# Fitting an antibody to the helical face of a plasmid stabilization protein

The surface covered by this binder is made mostly of helices, with a short strand along one edge. It belongs to a plasmid stabilization protein from the FCB group, and it mixes exposed hydrophobic side chains with charged ones. The binder is an antibody Fv. All structures and binding outcomes here come from a structure prediction model, with none measured.

Target sequence: MAKQEKTAYEVKLTANALQNIDEITGYIAFVNHQFLNAAKVGDAIFAAIERIGNTPFAYKECPEMPTKSKMYRQAVCSSWLIIYKISGMKIIVLGIIHKSRKPSKIRSLKKQDK

Starting design: VH: QVQLQESGPGLVKPSETLSLTCTVSGGSISSSDYHWGWIRQPPGKGLEWIGSIYGGGVTAYNPSLKSRVTISVDTSKNQFSLKMNSMTAADTAVYYCARGDLSLRGRPPGSWFGPFDYWGQGTLVTVSS VL: QSALTQPPSVSGAPGQRVAISCTGSSAKTDYLREVHWYQQLPRTAPKLLIYGNNKRPSGVPDRFSGSQSGTSASLVITGLQPEDEADYFCQSGQGPWRDVVFGTGTKVTVL

Computed backbone of the complex, before any changes:
Amino acid sequence: MAKQEKTAYEVKLTANALQNIDEITGYIAFVNHQFLNAAKVGDAIFAAIERIGNTPFAYKECPEMPTKSKMYRQAVCSSWLIIYKISGMKIIVLGIIHKSRKPSKIRSLKKQDK
Amino acid sequence: QVQLQESGPGLVKPSETLSLTCTVSGGSISSSDYHWGWIRQPPGKGLEWIGSIYGGGVTAYNPSLKSRVTISVDTSKNQFSLKMNSMTAADTAVYYCARGDLSLRGRPPGSWFGPFDYWGQGTLVTVSS
Amino acid sequence: QSALTQPPSVSGAPGQRVAISCTGSSAKTDYLREVHWYQQLPRTAPKLLIYGNNKRPSGVPDRFSGSQSGTSASLVITGLQPEDEADYFCQSGQGPWRDVVFGTGTKVTVL
């Protein structure tokens, strides 16, 4: 079987995305005292980020941030949305936010694009 | 005062499994305030985190070592252990056990890895035929 | 995977100020989480020196201080003393529980 060449998107998390992961997993672990569940949720979020890096165009445009190139995207992970930007071969994870949050909160993640 | 002491063999043959135990005294290994880690240091080189274990048995491992590392706890003996398979000469190092103090993490929520506030004295493991 | 970058060595005369930088990027981010610092005297285990970017444990003199700017951290030693000659390591994380990353280490020499 022939070897397949990997797609080489570079995935980077913003400081806000890191803080969101810490807030989500830390609440489950240290407020709810559910260490195993917190670990599973954190692993699921990182696995979803890895999948985004493999096929970034497979997920729908973030409807709160429309563009001609559809560069702002969202992926569902359990109760959360992973909001990211496609910039050439670079993927920038802007935030991880509960899917019930108001559209204005989702739109504000555009400020994390640095 | 909490004290940690590593024990295990100082010499391991290539391809064999390293097994180390850390005995904790002056505190309980079962407390949810702490994580228990293994860190190594090749002679003359820097520190490398191997992994940590939390109360309830949840583990985290260095991704570069994850495939050959297992960390476990024995609450009845107040000990935690490291097993590392497929040892090579590159694994020659001083191995430390250490307590991570989650009460010293940022609030709330913060890092799962509080600072390592107590360390064992370290044990040299040499991998040689 | 990368370690956090520190200068290999710094030096100063007794009473002087030295600073040690800690910078780095991982495969996933250029940003640091909380930074901890360790002092390692020759042939001894590391000792916690600074935690949570800038806090000192009991027994650590106030001539040791730390700071963090988001992508970089610094350890400062003022009033440098001969006993400060040691290796210093920073530590941060790349995710909530997956990676503890140490810095490459800095040897402080007192002239």

Residues are numbered sequentially along each chain, without an antibody numbering scheme. Each mutant is built from and compared with the baseline, the best design so far, which is initially the starting design.

## 1. Heavy-chain V58S and G110D, light-chain Y31L

Problem: What happens when heavy-chain V58S and G110D are combined with light-chain Y31L?

Solution: The mutant ranks far worse and cannot be placed reliably on the target. In the baseline, heavy-chain V58 rests against target F35 and L36, heavy-chain G110 grazes target D22, and light-chain Y31 covers target T14 and A15. Serine offers less hydrophobic surface, and the new aspartate may repel D22, but the effects cannot be separated.

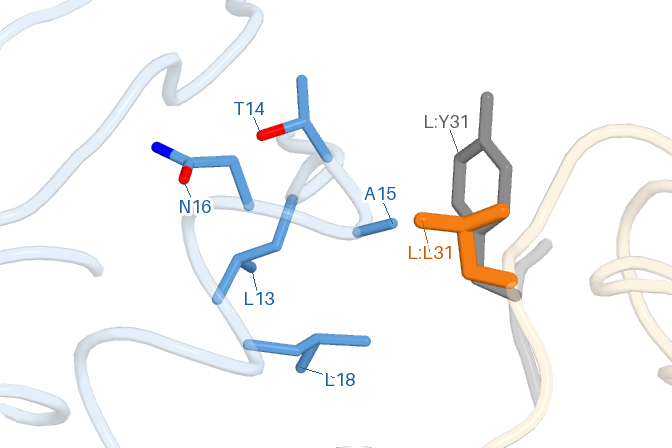
Light-chain Y31L is overlaid on the earlier pose near target T14 and A15, with the old side chain gray, the new one orange and target residues blue. Only one of the repeated predictions is pictured each time, with dashes for its possible hydrogen bonds; only those that persist from model to model count as bonds in the text.

## 2. Heavy-chain S32R, light-chain D30E and R33K

Problem: How does heavy-chain S32R fare alongside the charge-preserving light-chain substitutions D30E and R33K?

Solution: This combination is expected to be a much weaker binder, and its pose is uncertain. In the baseline, light-chain D30 and R33 form salt bridges with target K12 and D22, respectively. Such bridges depend on reach and shape as well as charge. Alternatively, arginine may be too bulky at heavy-chain 32, beside target F35.

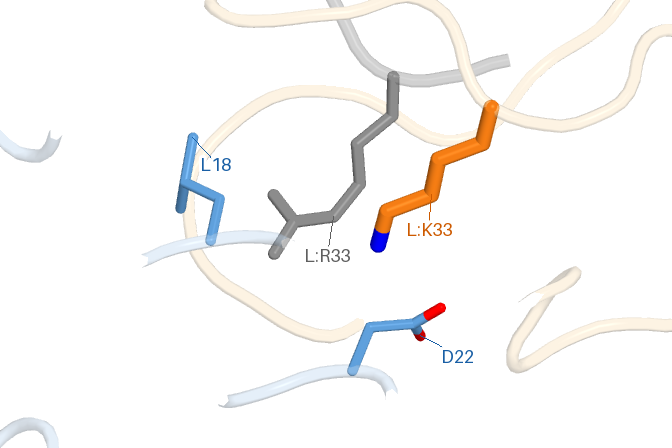
Light-chain R33K is shown with target L18 and D22.

## 3. Heavy-chain Y54D, light-chain R33L

Problem: What follows from pairing heavy-chain Y54D with light-chain R33L?

Solution: The pair ranks far below the baseline, with no dependable binding position. Heavy-chain Y54 had lain against target F35, a ring that aspartate is poorly suited to cover. Leucine at light-chain 33 cannot form the salt bridge to target D22. Either loss could matter.

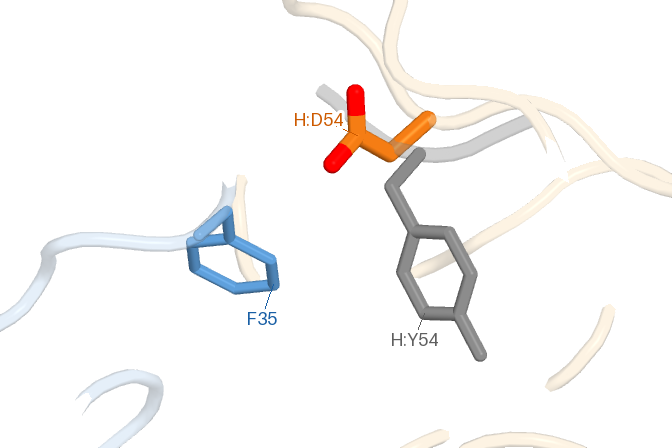
Heavy-chain Y54D is overlaid on the earlier pose beside target F35.

## 4. Light-chain P96A and R98L

Problem: How does the third light-chain loop respond to P96A and R98L?

Solution: A much weaker binder is expected, and no trustworthy pose emerges. In the baseline, light-chain P96 touches target F46, while light-chain R98 pairs with target D43. The mutant gives up both the proline's rigidity and the arginine's charge, which may unsettle this loop's grip.

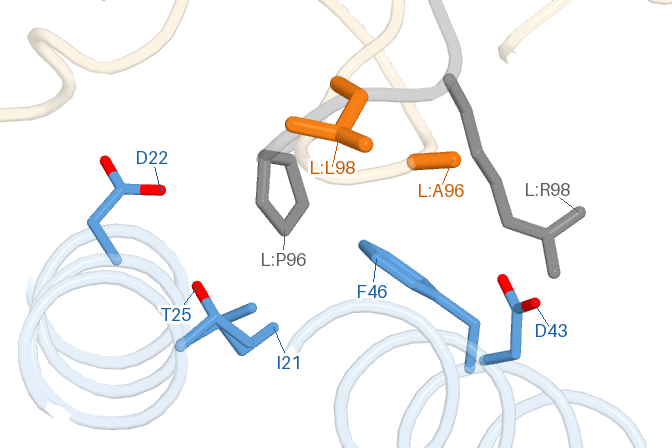
Light-chain P96A and R98L are overlaid on the earlier pose near target D43 and F46.

## 5. Heavy-chain V58D and L102R, light-chain G95Y

Problem: What is the effect of heavy-chain V58D and L102R with light-chain G95Y?

Solution: The ranking is far worse, and the binder's placement is unresolved. Heavy-chain V58 had contacted target F35 and L36, and heavy-chain L102 target F30. Putting charges against this hydrophobic patch is probably costly. Tyrosine also adds bulk where light-chain G95 only brushed target F46.

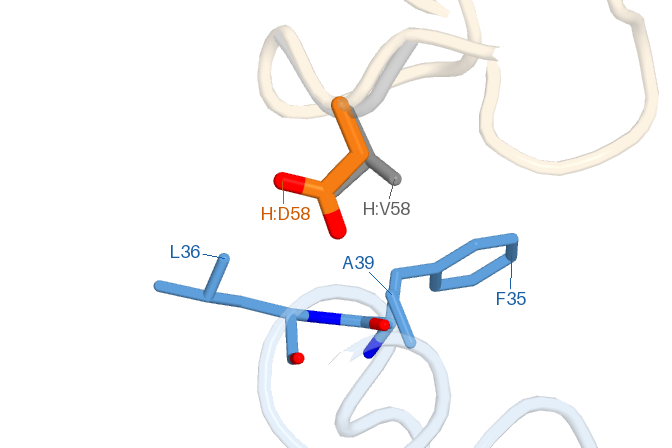
Heavy-chain V58D is overlaid on the earlier pose near target F35, L36 and A39.

## 6. Light-chain S26E and R33N

Problem: Where do light-chain S26E and R33N leave the design?

Solution: They leave it ranked far worse, again without a reliable pose. Light-chain S26 had a backbone hydrogen bond to target K12, which glutamate could in principle keep. Asparagine, however, cannot reproduce the salt bridge to target D22. Suspicion grows around light-chain R33, although it has never been changed alone.

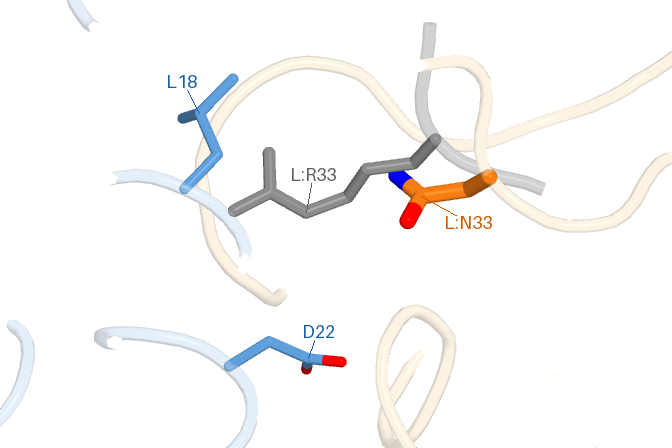
Light-chain R33N is shown with target L18 and D22.

## 7. Light-chain Y31D

Problem: What does light-chain Y31D do by itself?

Solution: It ranks about the same, and the baseline stays. Tyrosine covered target T14 and A15, whereas aspartate only skims A15. Light-chain K28 and T29 also lose their hydrogen bonds to the target L13 backbone, and heavy-chain R105 leaves target F30. The ring appears dispensable, though the contacts do not explain why these losses cost so little.

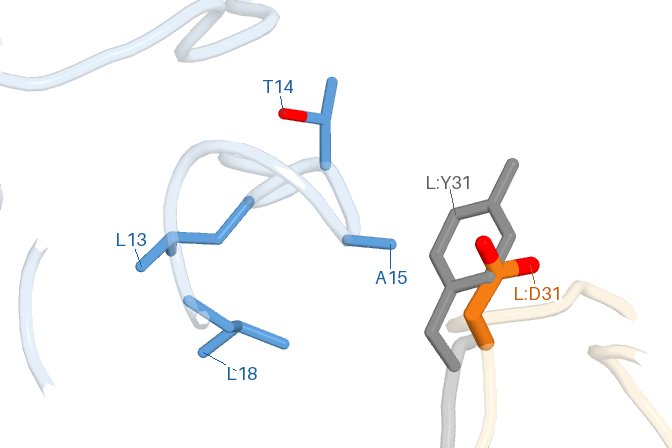
Light-chain Y31D is shown near target L13, T14, A15 and L18.

## 8. Heavy-chain V58D and R105A, light-chain R98P

Problem: How do heavy-chain V58D and R105A perform with light-chain R98P?

Solution: The mutant is expected to be a weaker binder. Heavy-chain D58 still meets target F35 but loses L36, and heavy-chain A105 does not reach target F30. Light-chain P98 gives up the salt bridge to target D43, and neighboring W97 loses its hydrogen bond to that same residue. Leaving D43 without these partners is one plausible cause.

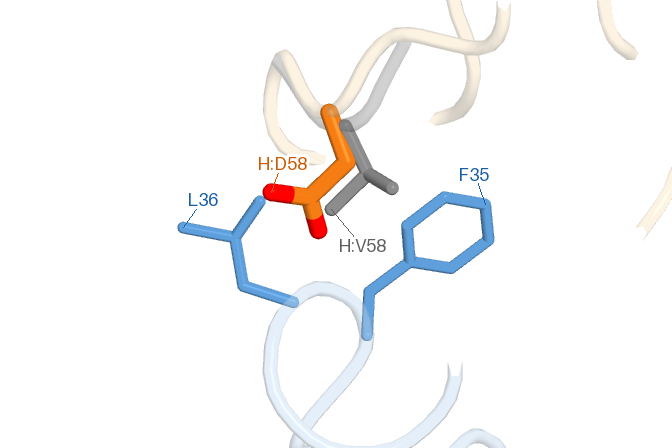
Heavy-chain V58D is shown near target F35 and L36, with the old binder overlaid on the new pose.

## 9. Heavy-chain S32G, light-chain T29S

Problem: What comes of two smaller residues, introduced by heavy-chain S32G and light-chain T29S?

Solution: This mutant ranks better and becomes the baseline. Heavy-chain G32, like serine, only grazes target F35. Light-chain S29 retains a hydroxyl and the hydrogen bond to the target L13 backbone, while its packing shifts from L18 to L13. Farther away, heavy-chain R107 gains a hydrogen bond to target Q19, heavy-chain P109 meets target Y27, and heavy-chain R105 leaves target F30. The smaller residues may let the loops settle differently, but neither can be credited alone.

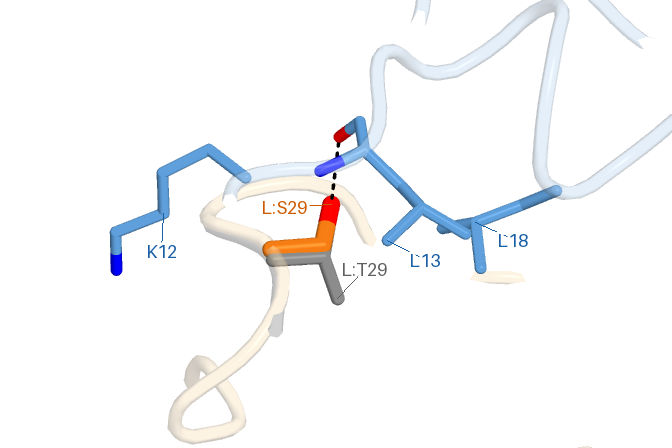
Light-chain T29S is shown with target K12, L13 and L18.

## 10. Heavy-chain G55H

Problem: What is the result of adding a side chain through heavy-chain G55H?

Solution: The design is expected to be a far weaker binder. Histidine makes only glancing contact with target F35, just as glycine did, so the contacts do not explain the drop. Glycine can adopt backbone angles that other residues resist, and this loop may need that freedom.

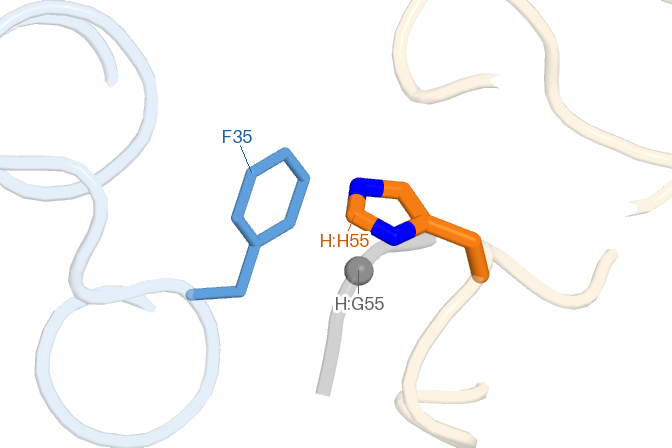
Heavy-chain G55H is shown beside target F35.

## 11. Heavy-chain L102F

Problem: How does an aromatic ring, introduced by heavy-chain L102F, compare with leucine?

Solution: A stronger binder is expected, and the substitution is carried forward. Both residues contact target F30 and F35, while light-chain W97 gains contact with target I21. The broader, flatter phenylalanine probably fits the target's rings more fully. Here the gain can be assigned to a single substitution.

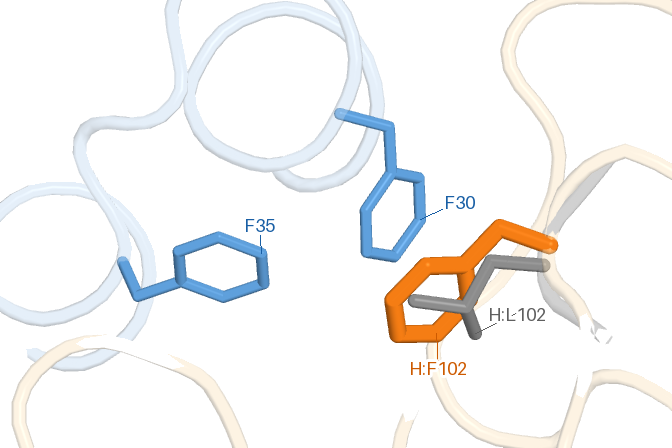
Heavy-chain L102F is shown with target F30 and F35.

## 12. Heavy-chain S111T, light-chain A27Q and P96D

Problem: What do heavy-chain S111T and light-chain A27Q and P96D do together?

Solution: They rank better, and all three enter the baseline. Heavy-chain S111 only brushed target F30, whereas threonine sits against target D22. Light-chain Q27, like alanine, skims target V11 and K12. Light-chain D96 gives up the proline's contact with target F46 and lies near the like-charged D43, which is normally unfavorable.

New hydrogen bonds may compensate: heavy-chain W112 and light-chain W97 reach the backbones of target T25 and G42, respectively, and light-chain S26 regains its backbone bond to target K12. The group's improvement does not show that the aspartate itself helps.

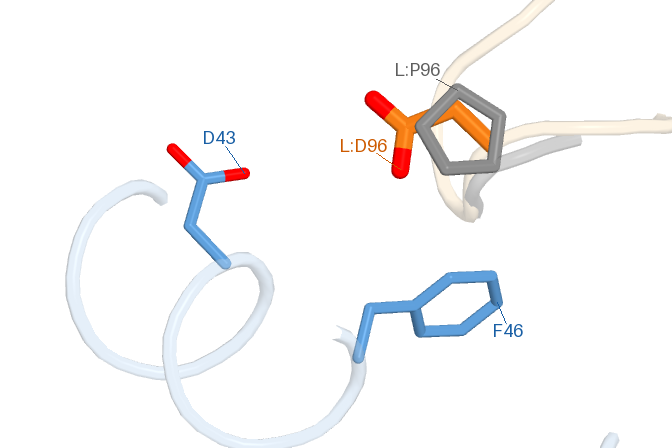
Light-chain P96D is shown near target D43 and F46.

## 13. Heavy-chain G32R

Problem: What happens with heavy-chain G32R alone?

Solution: The mutant falls far below the baseline in rank. Arginine presses against target H33 and F35, where glycine only grazed F35. Yet heavy-chain R107 loses its hold on target Q19, and heavy-chain P109 leaves target E23. The added bulk seems to shift the third heavy-chain loop, so more local contact need not mean a better fit.

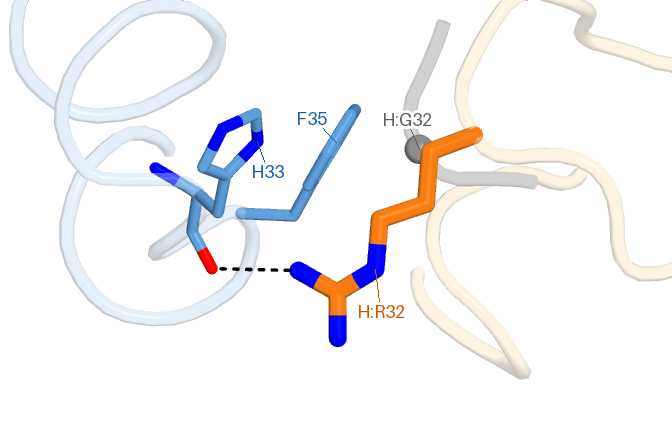
Heavy-chain G32R is shown with target H33 and F35.

## 14. Heavy-chain G55Y and R107L

Problem: How does the design respond to heavy-chain G55Y and R107L?

Solution: It is expected to be a much weaker binder. Neither new residue keeps a lasting target contact. Leucine cannot supply the arginine's hydrogen bond to target Q19 or its salt bridge to E23, and heavy-chain P109 comes away from target E23, G26 and Y27. Since replacing heavy-chain G55 was already costly alone, R107L cannot take all the blame.

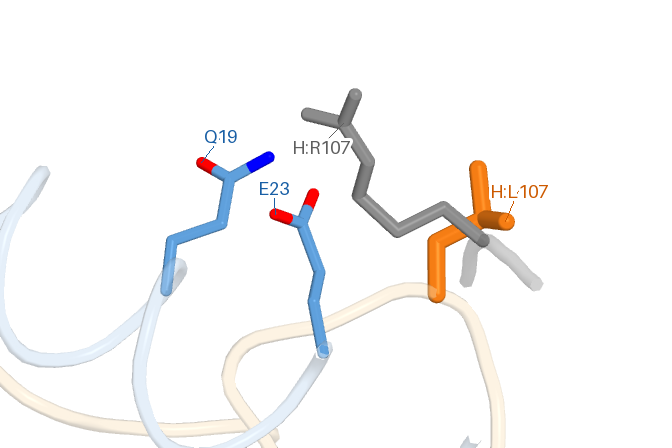
Heavy-chain R107L is shown near target Q19 and E23.

## 15. Heavy-chain G55V, light-chain S29G

Problem: What results from heavy-chain G55V with light-chain S29G?

Solution: This pair ranks far worse. Heavy-chain V55 loses glycine's faint contact with target F35, and nearby V58 also leaves that ring. Light-chain G29, lacking a hydroxyl, no longer bonds to or rests against target L13. Both may contribute, and valine joins histidine and tyrosine in suggesting that heavy-chain 55 prefers glycine.

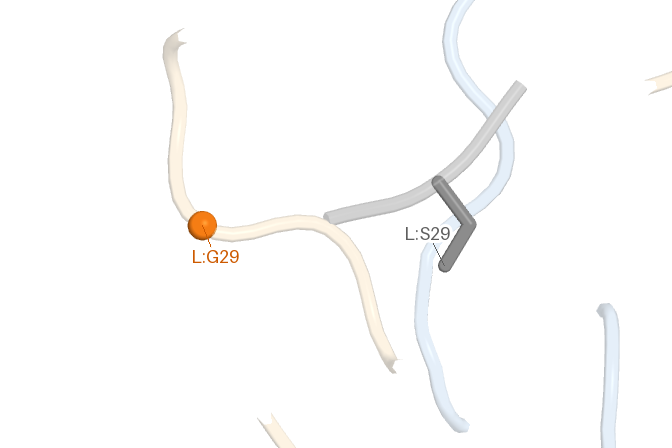
Light-chain S29G is shown with the old binder overlaid on the new pose and no target residue close enough to draw.

## 16. Heavy-chain G32R, light-chain Q27A

Problem: How does heavy-chain G32R fare when accompanied by light-chain Q27A?

Solution: The mutant is expected to be a weaker binder than the baseline. Heavy-chain R32 again meets target H33 and F35, and the heavy-chain R107 contacts with target Q19 again disappear. Light-chain A27 makes a backbone hydrogen bond to target K12, which glutamine only brushed. That may soften the penalty, which is smaller than for G32R alone.

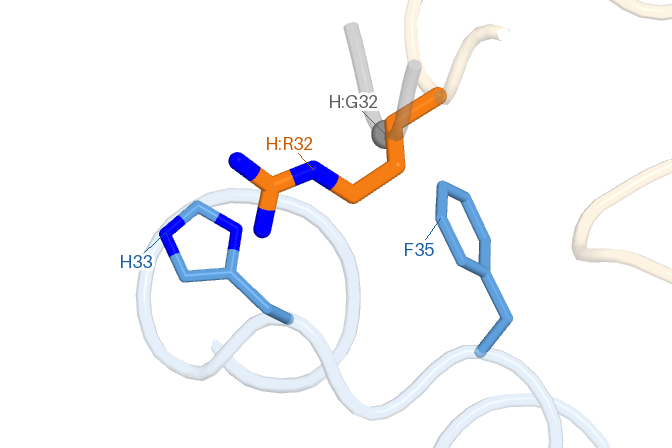
Heavy-chain G32R is shown beside target H33 and F35.

## 17. Heavy-chain V58M and P109V, light-chain D30Q

Problem: What is the outcome of heavy-chain V58M and P109V with light-chain D30Q?

Solution: The combination ranks far worse. Heavy-chain M58 keeps target F35 and L36 and adds A39, but heavy-chain F102 loses F35. Heavy-chain V109 retains target G26 and Y27 while losing E23. Neutral light-chain Q30 forfeits the salt bridge to target K12. These losses may outweigh methionine's extra reach.

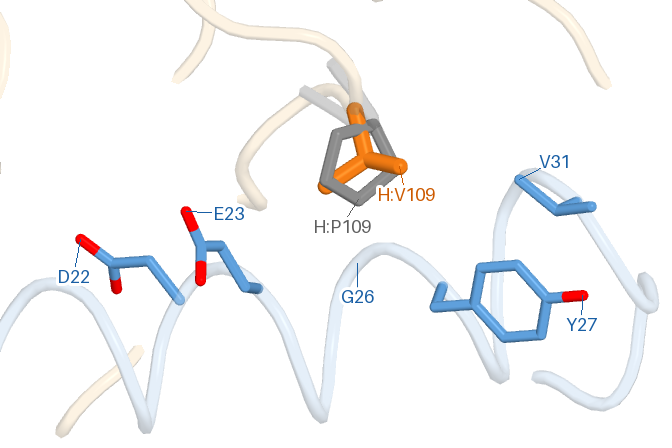
Heavy-chain P109V is shown near target E23, G26 and Y27.

## What this target wants from a binder

The best design is mutant 12, which carries heavy-chain S32G, L102F and S111T and light-chain A27Q, T29S and P96D. It ranks far better than the starting design, and its interface is predicted with confidence.

Final design: VH: QVQLQESGPGLVKPSETLSLTCTVSGGSISSGDYHWGWIRQPPGKGLEWIGSIYGGGVTAYNPSLKSRVTISVDTSKNQFSLKMNSMTAADTAVYYCARGDFSLRGRPPGTWFGPFDYWGQGTLVTVSS VL: QSALTQPPSVSGAPGQRVAISCTGSSQKSDYLREVHWYQQLPRTAPKLLIYGNNKRPSGVPDRFSGSQSGTSASLVITGLQPEDEADYFCQSGQGDWRDVVFGTGTKVTVL

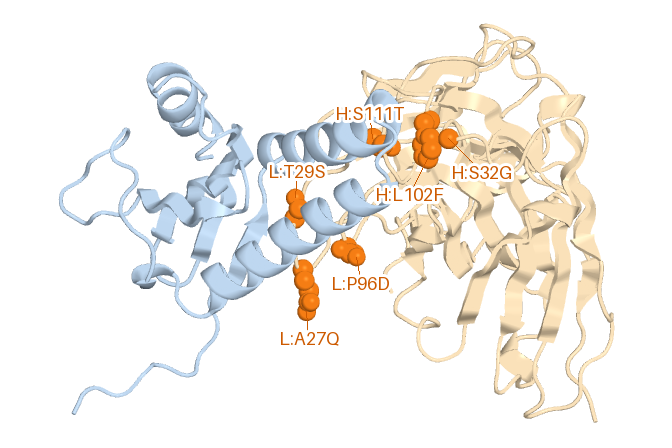
The final complex is shown with the target pale blue, the binder pale orange and side chains that differ from the start as orange spheres.

The predictions favor hydrophobic cover for target F30, F35 and L36, supplied by heavy-chain Y54, V58 and especially phenylalanine at 102. Heavy-chain W112 and light-chain W97, never substituted, lie along the target helices, combining packing with hydrogen bonds. Heavy-chain P109 rests on target E23, G26 and Y27.

Around this core, the predictions favor complementary charges: heavy-chain R107 for target E23, light-chain R33 for target D22, light-chain R98 for target D43, and light-chain D30 for target K12. That evidence comes from combined substitutions, so each bridge's worth is uncertain. At the target strand, light-chain 29 appears to suit a small hydroxyl residue that bonds to the L13 backbone, while light-chain 31 can do without its ring.

The predictions favor glycine at heavy-chain 55 and a small residue at heavy-chain 32. They argue against adding bulk at either position, placing charges on the hydrophobic patch, or removing the partners of the target's charged residues.